The target is a DUF2325 domain-containing protein from Bacillaceae. Its site comprises two helical stretches, the loop between them and the C-terminal tail, and the binder is a nanobody.

Target sequence: MKTVLIVGGRRNKSFEKKGHEKQFRIMHHPAHVKQKKSKKYFESMIKQSDCIILYTDACSHQNMWDIRELSKSHQKPIVYPKGTGTSQALQLAREALEKKQIC

Starting nanobody: QVQLVESGGGLVQPGGSLRLSCAASRSIEILYFVGWYRQAPGKERESVASHVSGHPPKYADSVKGRFTISRDNAKNTVYLQMNSLKPEDTAVYYCTTDGLFSTRDSWGQGTQVTVSS

Folding the sequences together gives this model.
Amino acid sequence: MKTVLIVGGRRNKSFEKKGHEKQFRIMHHPAHVKQKKSKKYFESMIKQSDCIILYTDACSHQNMWDIRELSKSHQKPIVYPKGTGTSQALQLAREALEKKQIC
Amino acid sequence: QVQLVESGGGLVQPGGSLRLSCAASRSIEILYFVGWYRQAPGKERESVASHVSGHPPKYADSVKGRFTISRDNAKNTVYLQMNSLKPEDTAVYYCTTDGLFSTRDSWGQGTQVTVSS
Repeated sequence: MKTVLIVGGRRNKSFEKKGHEKQFRIMHHPAHVKQKKSKKYFESMIKQSDCIILYTDACSHQNMWDIRELSKSHQKPIVYPKGTGTSQALQLAREALEKKQIC
Repeated sequence: QVQLVESGGGLVQPGGSLRLSCAASRSIEILYFVGWYRQAPGKERESVASHVSGHPPKYADSVKGRFTISRDNAKNTVYLQMNSLKPEDTAVYYCTTDGLFSTRDSWGQGTQVTVSS
């Protein structure tokens, strides 16, 4: 079972419900970041996940870059959904996980 | 695989402007993330500007209002327009990109920007 980390936005029961239907475990972090320990905290959650969904409008510029850089250094796929649709976001995560397996 | 070449750096006086270019070896329409970061000697790398396809650009607080990231798909080029330059902007500037679903990114060798009177 793959773990999907969702960063930003509000916790949404639809993510958990639809995530379980797709055989995903869902972790959520609000991206509300006053930062001094945030990079260490993000790294721990990213290491526990297999894919990151990042809502860029819900995080600071520095948090977005930190999460992206941590995801790349730990070889975790990261995707940036445009809208709030949970099914579309989870589909992006599935596609990213499938492409990582090829690479 | 995307190869990137940064250019447009140079020596400029405080208050001046420069436009950095990042030419890509492949179509930038497929590049999901584009961004610029900079590094001054003895300092940690600092993110400057980023653009994710379909989202507004984002900027570091230190450059907000002065710098603008943009893309020209026809020229396969990412730009960083830098206005009202300050000595604190002195650094080597690098562009970076990745495609949709990529776990790897690409970056160039950098271009030097020096702001001094």

Residues are numbered sequentially along each chain. All structures and binding changes are computed rather than measured, reflecting how a predictive model judges each variant's interface. Each candidate is compared with the baseline, the best design so far.

The first candidate combines S50W in CDR2 with T103V in CDR3. S50 lies against target W65, and T103 against target Q75, P77 and K100. Introduced into the binder, the changes improve predicted affinity and enter the baseline. W50 reaches target T56, H61 and M64. V103 adds target I102, and both its backbone and that of binder F101 now hydrogen-bond to target Q101. Replacing threonine's hydroxyl with a methyl plausibly suits these nonpolar contacts, although either change could be responsible.

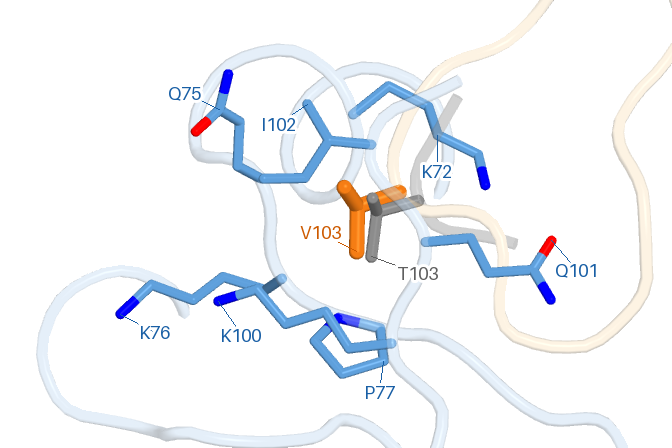
T103V beside target P77, K100 and I102, with the old side chain gray, the new orange and target residues blue. The close-ups each come from a single predicted structure, whose polar contacts are dashed; a bond that most other predictions lack is treated as absent in the text.

T97P and D105N alter a threonine that grazes target R68 and an aspartate that forms a salt bridge with it. For this variant, predicted binding deteriorates, and the baseline stands. P97 makes no lasting contact, N105 rests against target K72, and both backbone bonds to target Q101 disappear. The lost charge pair or proline's constraint on CDR3 may account for this.

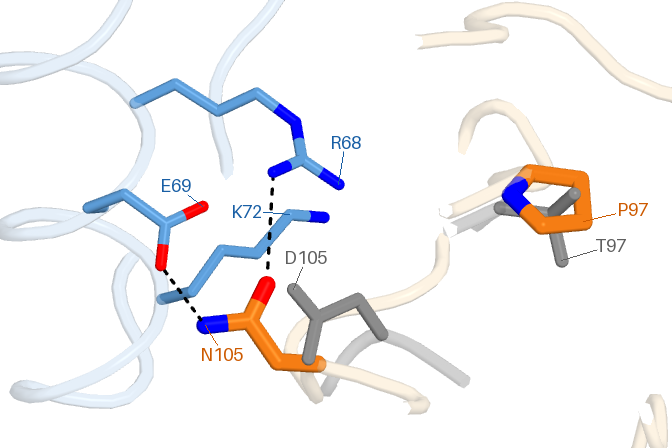
D105N and T97P with target R68, E69 and K72.

L100W enlarges a leucine that only brushes target Q101, while S102T branches a serine with a backbone hydrogen bond to target K72. The computed consequence for complex formation is a loss, so neither is kept. W100 finds target L92 and K99, but the K72 bond is gone and binder F101 loses target E95 and Q101. The added bulk seems to unseat the loop.

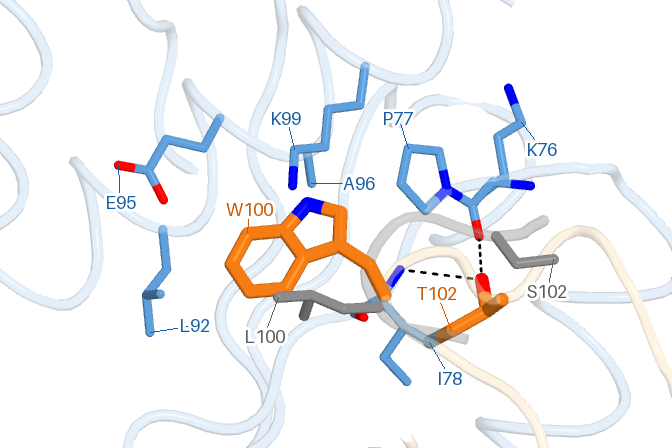
L100W and S102T with target P77, L92 and K99.

G54S changes a glycine at the edge of target K82. Its partner, F101P, replaces a residue that lies on target E95, A96 and K99 and pairs with the backbone of target Q101. In essence, the two push predicted binding sharply downward and are discarded. S54 meets K82, but P101 retains only K99, and binder V103 loses target Q101 and I102. Proline lacks both an aromatic ring and an amide hydrogen, which probably undermines the pairing with the tail.

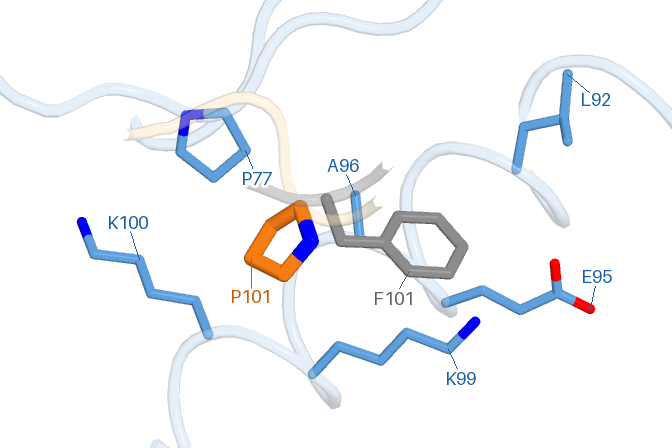
F101P with target E95, A96 and K99.

K58I removes a CDR2 salt bridge to target D57, and F101Y adds a hydroxyl to the ring lying on target E95, A96 and K99. With these adopted, the target is expected to be held more tightly, and both join the baseline. I58 rests on target T56, Y101 preserves the ring's contacts, and binder W107 gains target W65. Added nonpolar packing may outweigh the loss of salt bridges, including that between binder R45 and target E69.

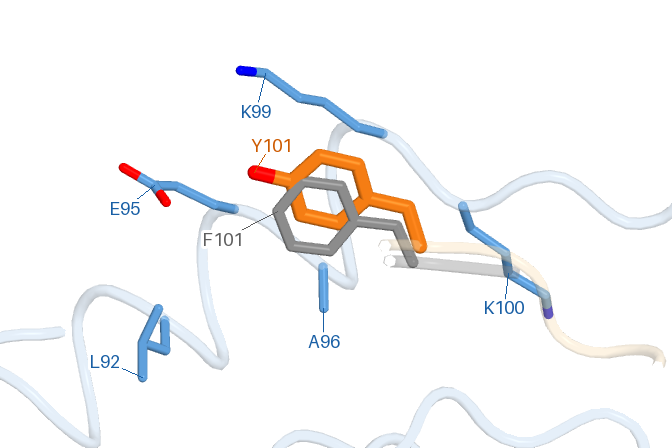
F101Y with target E95, A96 and K99.

V52I extends a valine touching target Y80, and G99L replaces a CDR3 glycine with no stable contact. Together they give an improved computed affinity and are carried forward. I52 stays on Y80, L99 scarcely reaches target Q101, and binder I58 takes over from S47 in contacting target H61. The contacts offer no clear explanation, though fuller packing or a less flexible CDR3 is possible.

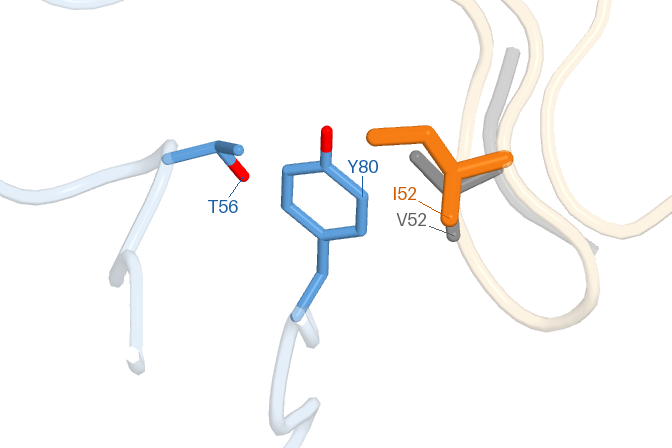
V52I with target T56 and Y80.

Y32F alters a CDR1 tyrosine that lies against target Y80 and hydrogen-bonds to its backbone. V103I lengthens the valine nestled among target Q75, K76, P77, K100 and I102. Binding of this variant is predicted to deteriorate, and it is set aside. F32 keeps the packing without the hydrogen bond, and I103 loses K76. The missing hydroxyl or a poorer fit of the larger side chain could be the cause.

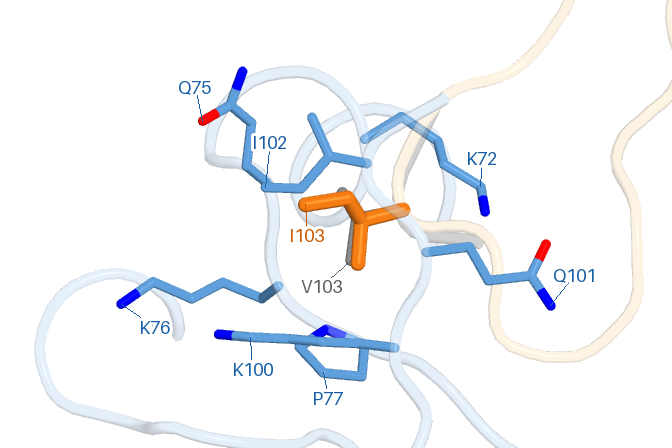
V103I with target Q75, K76, P77 and I102.

F33W enlarges a CDR1 ring lying on target R68, while W50L shrinks one that now covers target M64, W65 and R68. The modelled result is a loss in complex formation, leaving the baseline unchanged. W33 adds target W65 and a hydrogen bond to target Y80, whereas L50 touches only W65. The new contacts evidently do not suffice, but which change carries the cost is unresolved.

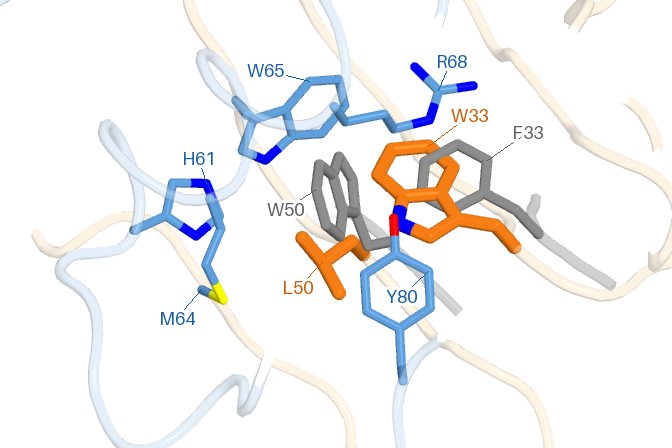
W50L and F33W with target M64, W65, R68 and Y80.

Y32G removes the side chain bonded to target Y80, and S102M replaces the serine bonded through the backbone to target K72. Overall, they drive predicted binding steeply downward and are dropped. M102 keeps that bond and reaches target C103, but G32 has no persistent contact. Loss of the tyrosine's ring and hydroxyl is the likelier cause.

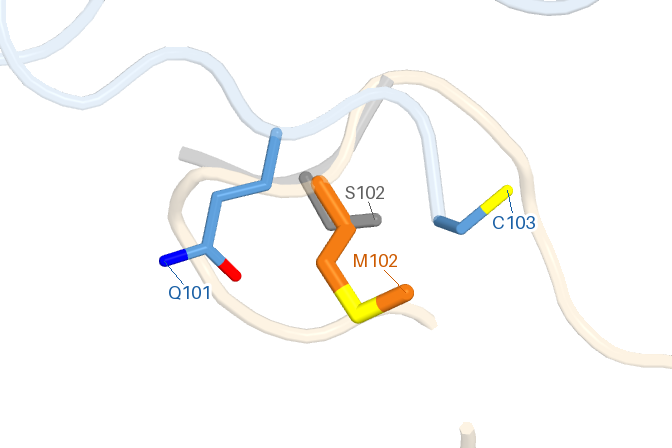
S102M with target Q101 and C103.

W50I replaces the ring over target M64, W65 and R68, and V103D places a charge where valine sits between target P77 and I102. Should these be adopted, the target is expected to be held far more weakly, so the baseline remains. I50 touches target H61. D103 forms a salt bridge with target K100 but gives up I102 and the backbone bond to target Q101, suggesting that a charge pair cannot substitute for nonpolar fit here.

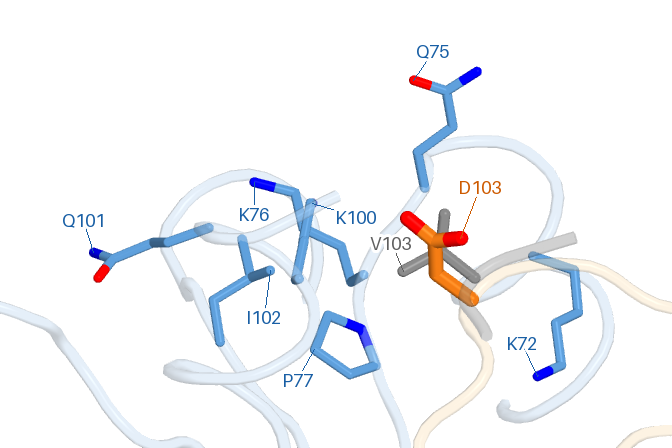
V103D with target P77, K100, Q101 and I102.

Y32F returns alongside V103N, again altering the tyrosine bonded to target Y80 and the valine that meets the target's tail. In the binder, these changes severely compromise predicted affinity and are not retained. F32 still touches Y80, while N103 bonds to the backbone of target Q75 and releases target K100, Q101 and I102. Because Y32F fares less badly with isoleucine at binder position 103, polarity there probably explains the additional loss.

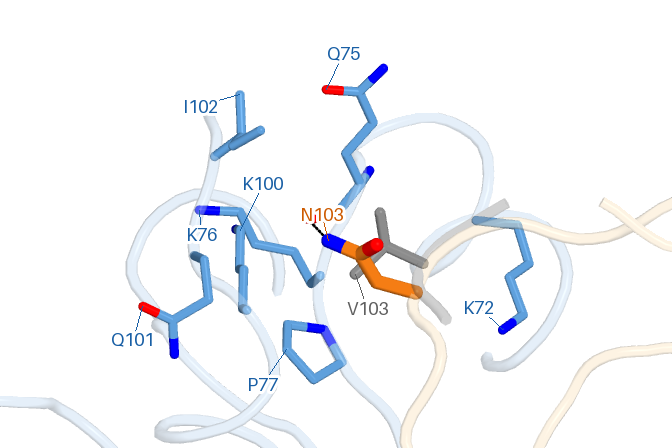
V103N with target Q75, K100, Q101 and I102.

T96E changes a threonine in marginal contact with target R68, and Y101R replaces the ring on target E95, A96 and K99. For this candidate, modelled binding deteriorates greatly, and the baseline holds. E96 forms salt bridges with target R68 and K72, and R101 with E95, yet binder S102 and V103 lose their backbone bonds. The new charge pairs appear to pull CDR3 out of position.

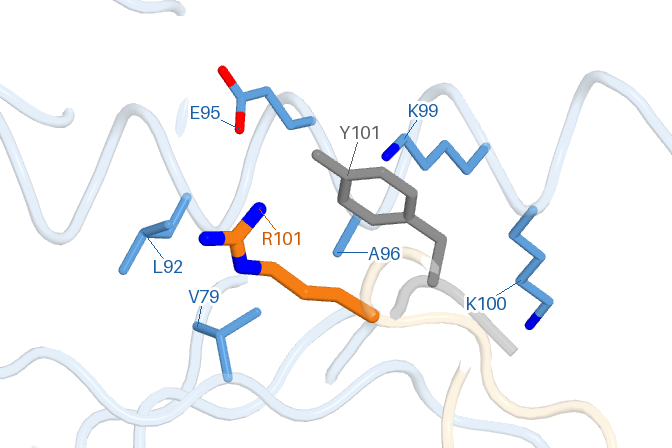
Y101R with target V79, L92, E95 and K99.

Y32S shortens the tyrosine against target Y80, and D105H replaces the aspartate paired with target R68. Their predicted effect on complex formation is a large loss, and both are rejected. S32 makes no steady contact, and H105 merely leans on target K72. A hydroxyl on so short a side chain presumably cannot reach Y80, and a mostly neutral histidine is a poor substitute for a carboxylate.

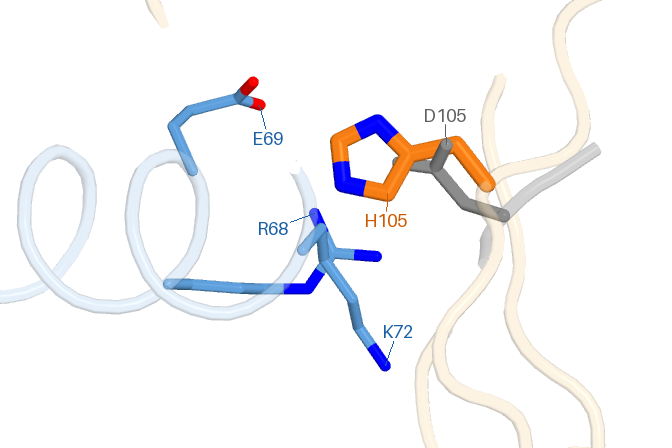
D105H with target R68, E69 and K72.

W50S and Y101F restore two starting residues. W50 covers target M64, W65 and R68, while Y101 lies on target E95, A96 and K99 and hydrogen-bonds to E95. On balance, the reversions push predicted binding upward and define a new baseline. S50 hydrogen-bonds to W65, F101 adds target V79, and framework Y37 bonds to target E69. The earlier gains may therefore owe more to T103V and K58I than to their partners, although no candidate isolates them.

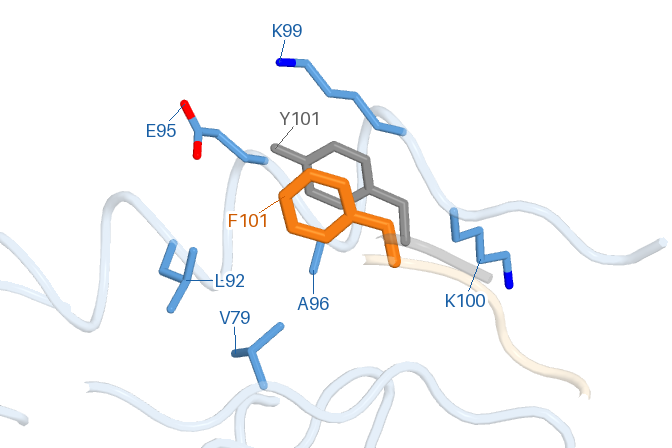
Y101F with target V79, E95, A96 and K99.

Y32V replaces the tyrosine now touching target V79 and Y80, and T97Y enlarges the threonine that skims target R68. Were these adopted, the model indicates, the target would be held much more weakly, so the baseline is kept. V32 touches Y80 without a hydrogen bond, Y97 gains nothing, and binder Y37 and S47 lose their bonds to target E69 and W65. This again suggests a need for tyrosine at binder position 32.

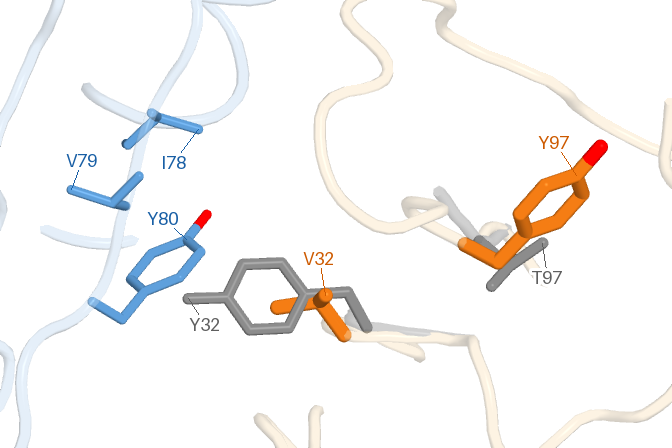
Y32V and T97Y with target I78, V79 and Y80.

F33Y and T97S modify the ring lying on target R68 and the threonine at its margin. Once introduced, they leave predicted affinity roughly conserved, and the baseline is not replaced. Y33 stays on R68, and S97 has no stable partner. Both backbone bonds to target Q101 vanish without evident cost, so those bonds alone are unlikely to explain the earlier losses.

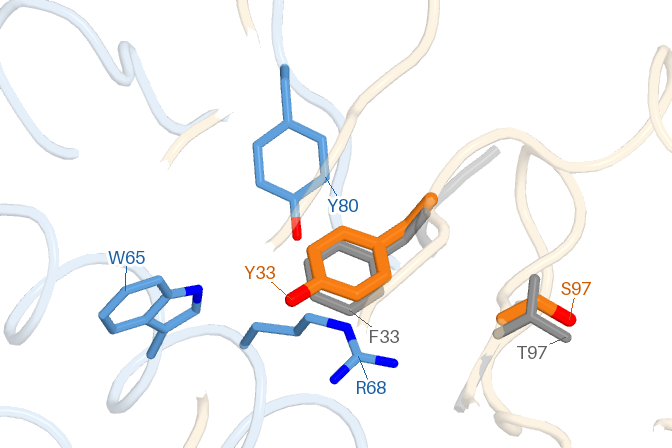
F33Y and T97S with target W65, R68 and Y80.

F33Q removes the ring on target R68, and I52F puts one in place of the isoleucine against target Y80. Binding of this variant is expected to deteriorate markedly, and it is not kept. Q33 hydrogen-bonds to R68 and F52 spreads onto target T56, M64 and R68, but binder H55 loses both its packing and its bond to Y80. The larger residue may displace H55, though the missing F33 ring could also contribute.

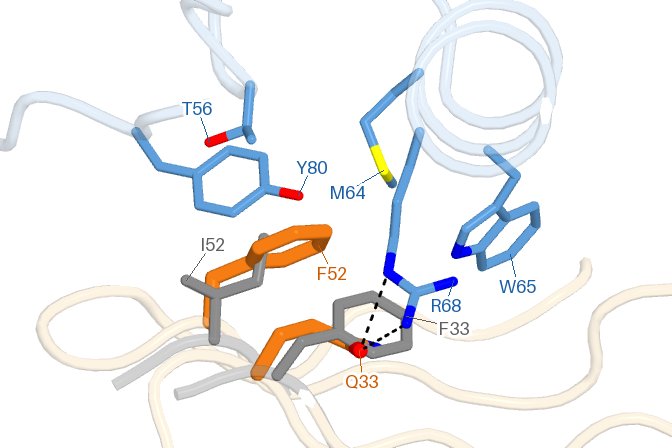
I52F and F33Q with target T56, M64, R68 and Y80.

The best design overall is the fourteenth candidate. It differs from the start by V52I, K58I, G99L and T103V, and is predicted to bind far better, with a confidently modelled interface.

Final nanobody: QVQLVESGGGLVQPGGSLRLSCAASRSIEILYFVGWYRQAPGKERESVASHISGHPPIYADSVKGRFTISRDNAKNTVYLQMNSLKPEDTAVYYCTTDLLFSVRDSWGQGTQVTVSS

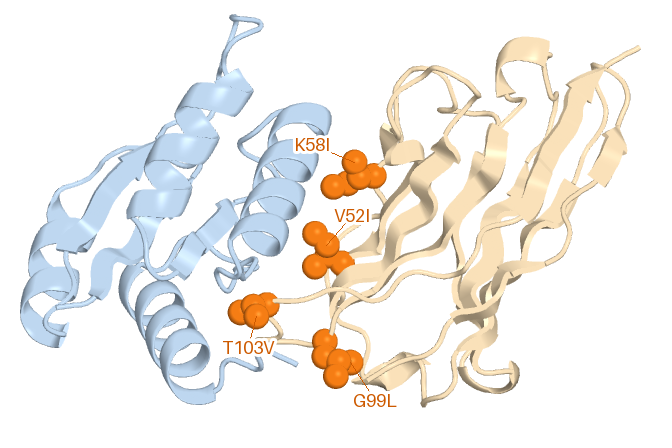
The final complex, with the target pale blue, the binder pale orange and the side chains that differ from the start as orange spheres.

The predictions favor a binder that surrounds target Y80 with Y32, an aliphatic residue at position 52 and H55. Along the target helix bearing W65, they favor nonpolar I58 with small, hydrogen-bonding S47 and S50. Target R68 and K72 are met by the acidic binder residues D98 and D105, with phenylalanine or tyrosine at position 33 lying against the arginine. Near the target's tail, the preferred CDR3 has an aromatic ring at 101, serine at 102 and a compact, nonpolar valine at 103.

The predictions disfavor designs that replace binder Y32, neutralize D105, or place proline or arginine at 101, aspartate or asparagine at 103, or a ring at 52. Because the changes come in pairs, these individual assignments remain inferences. Across the candidates, new salt bridges and larger side chains tend not to be rewarded when they disturb the fit at target Y80 or along the tail.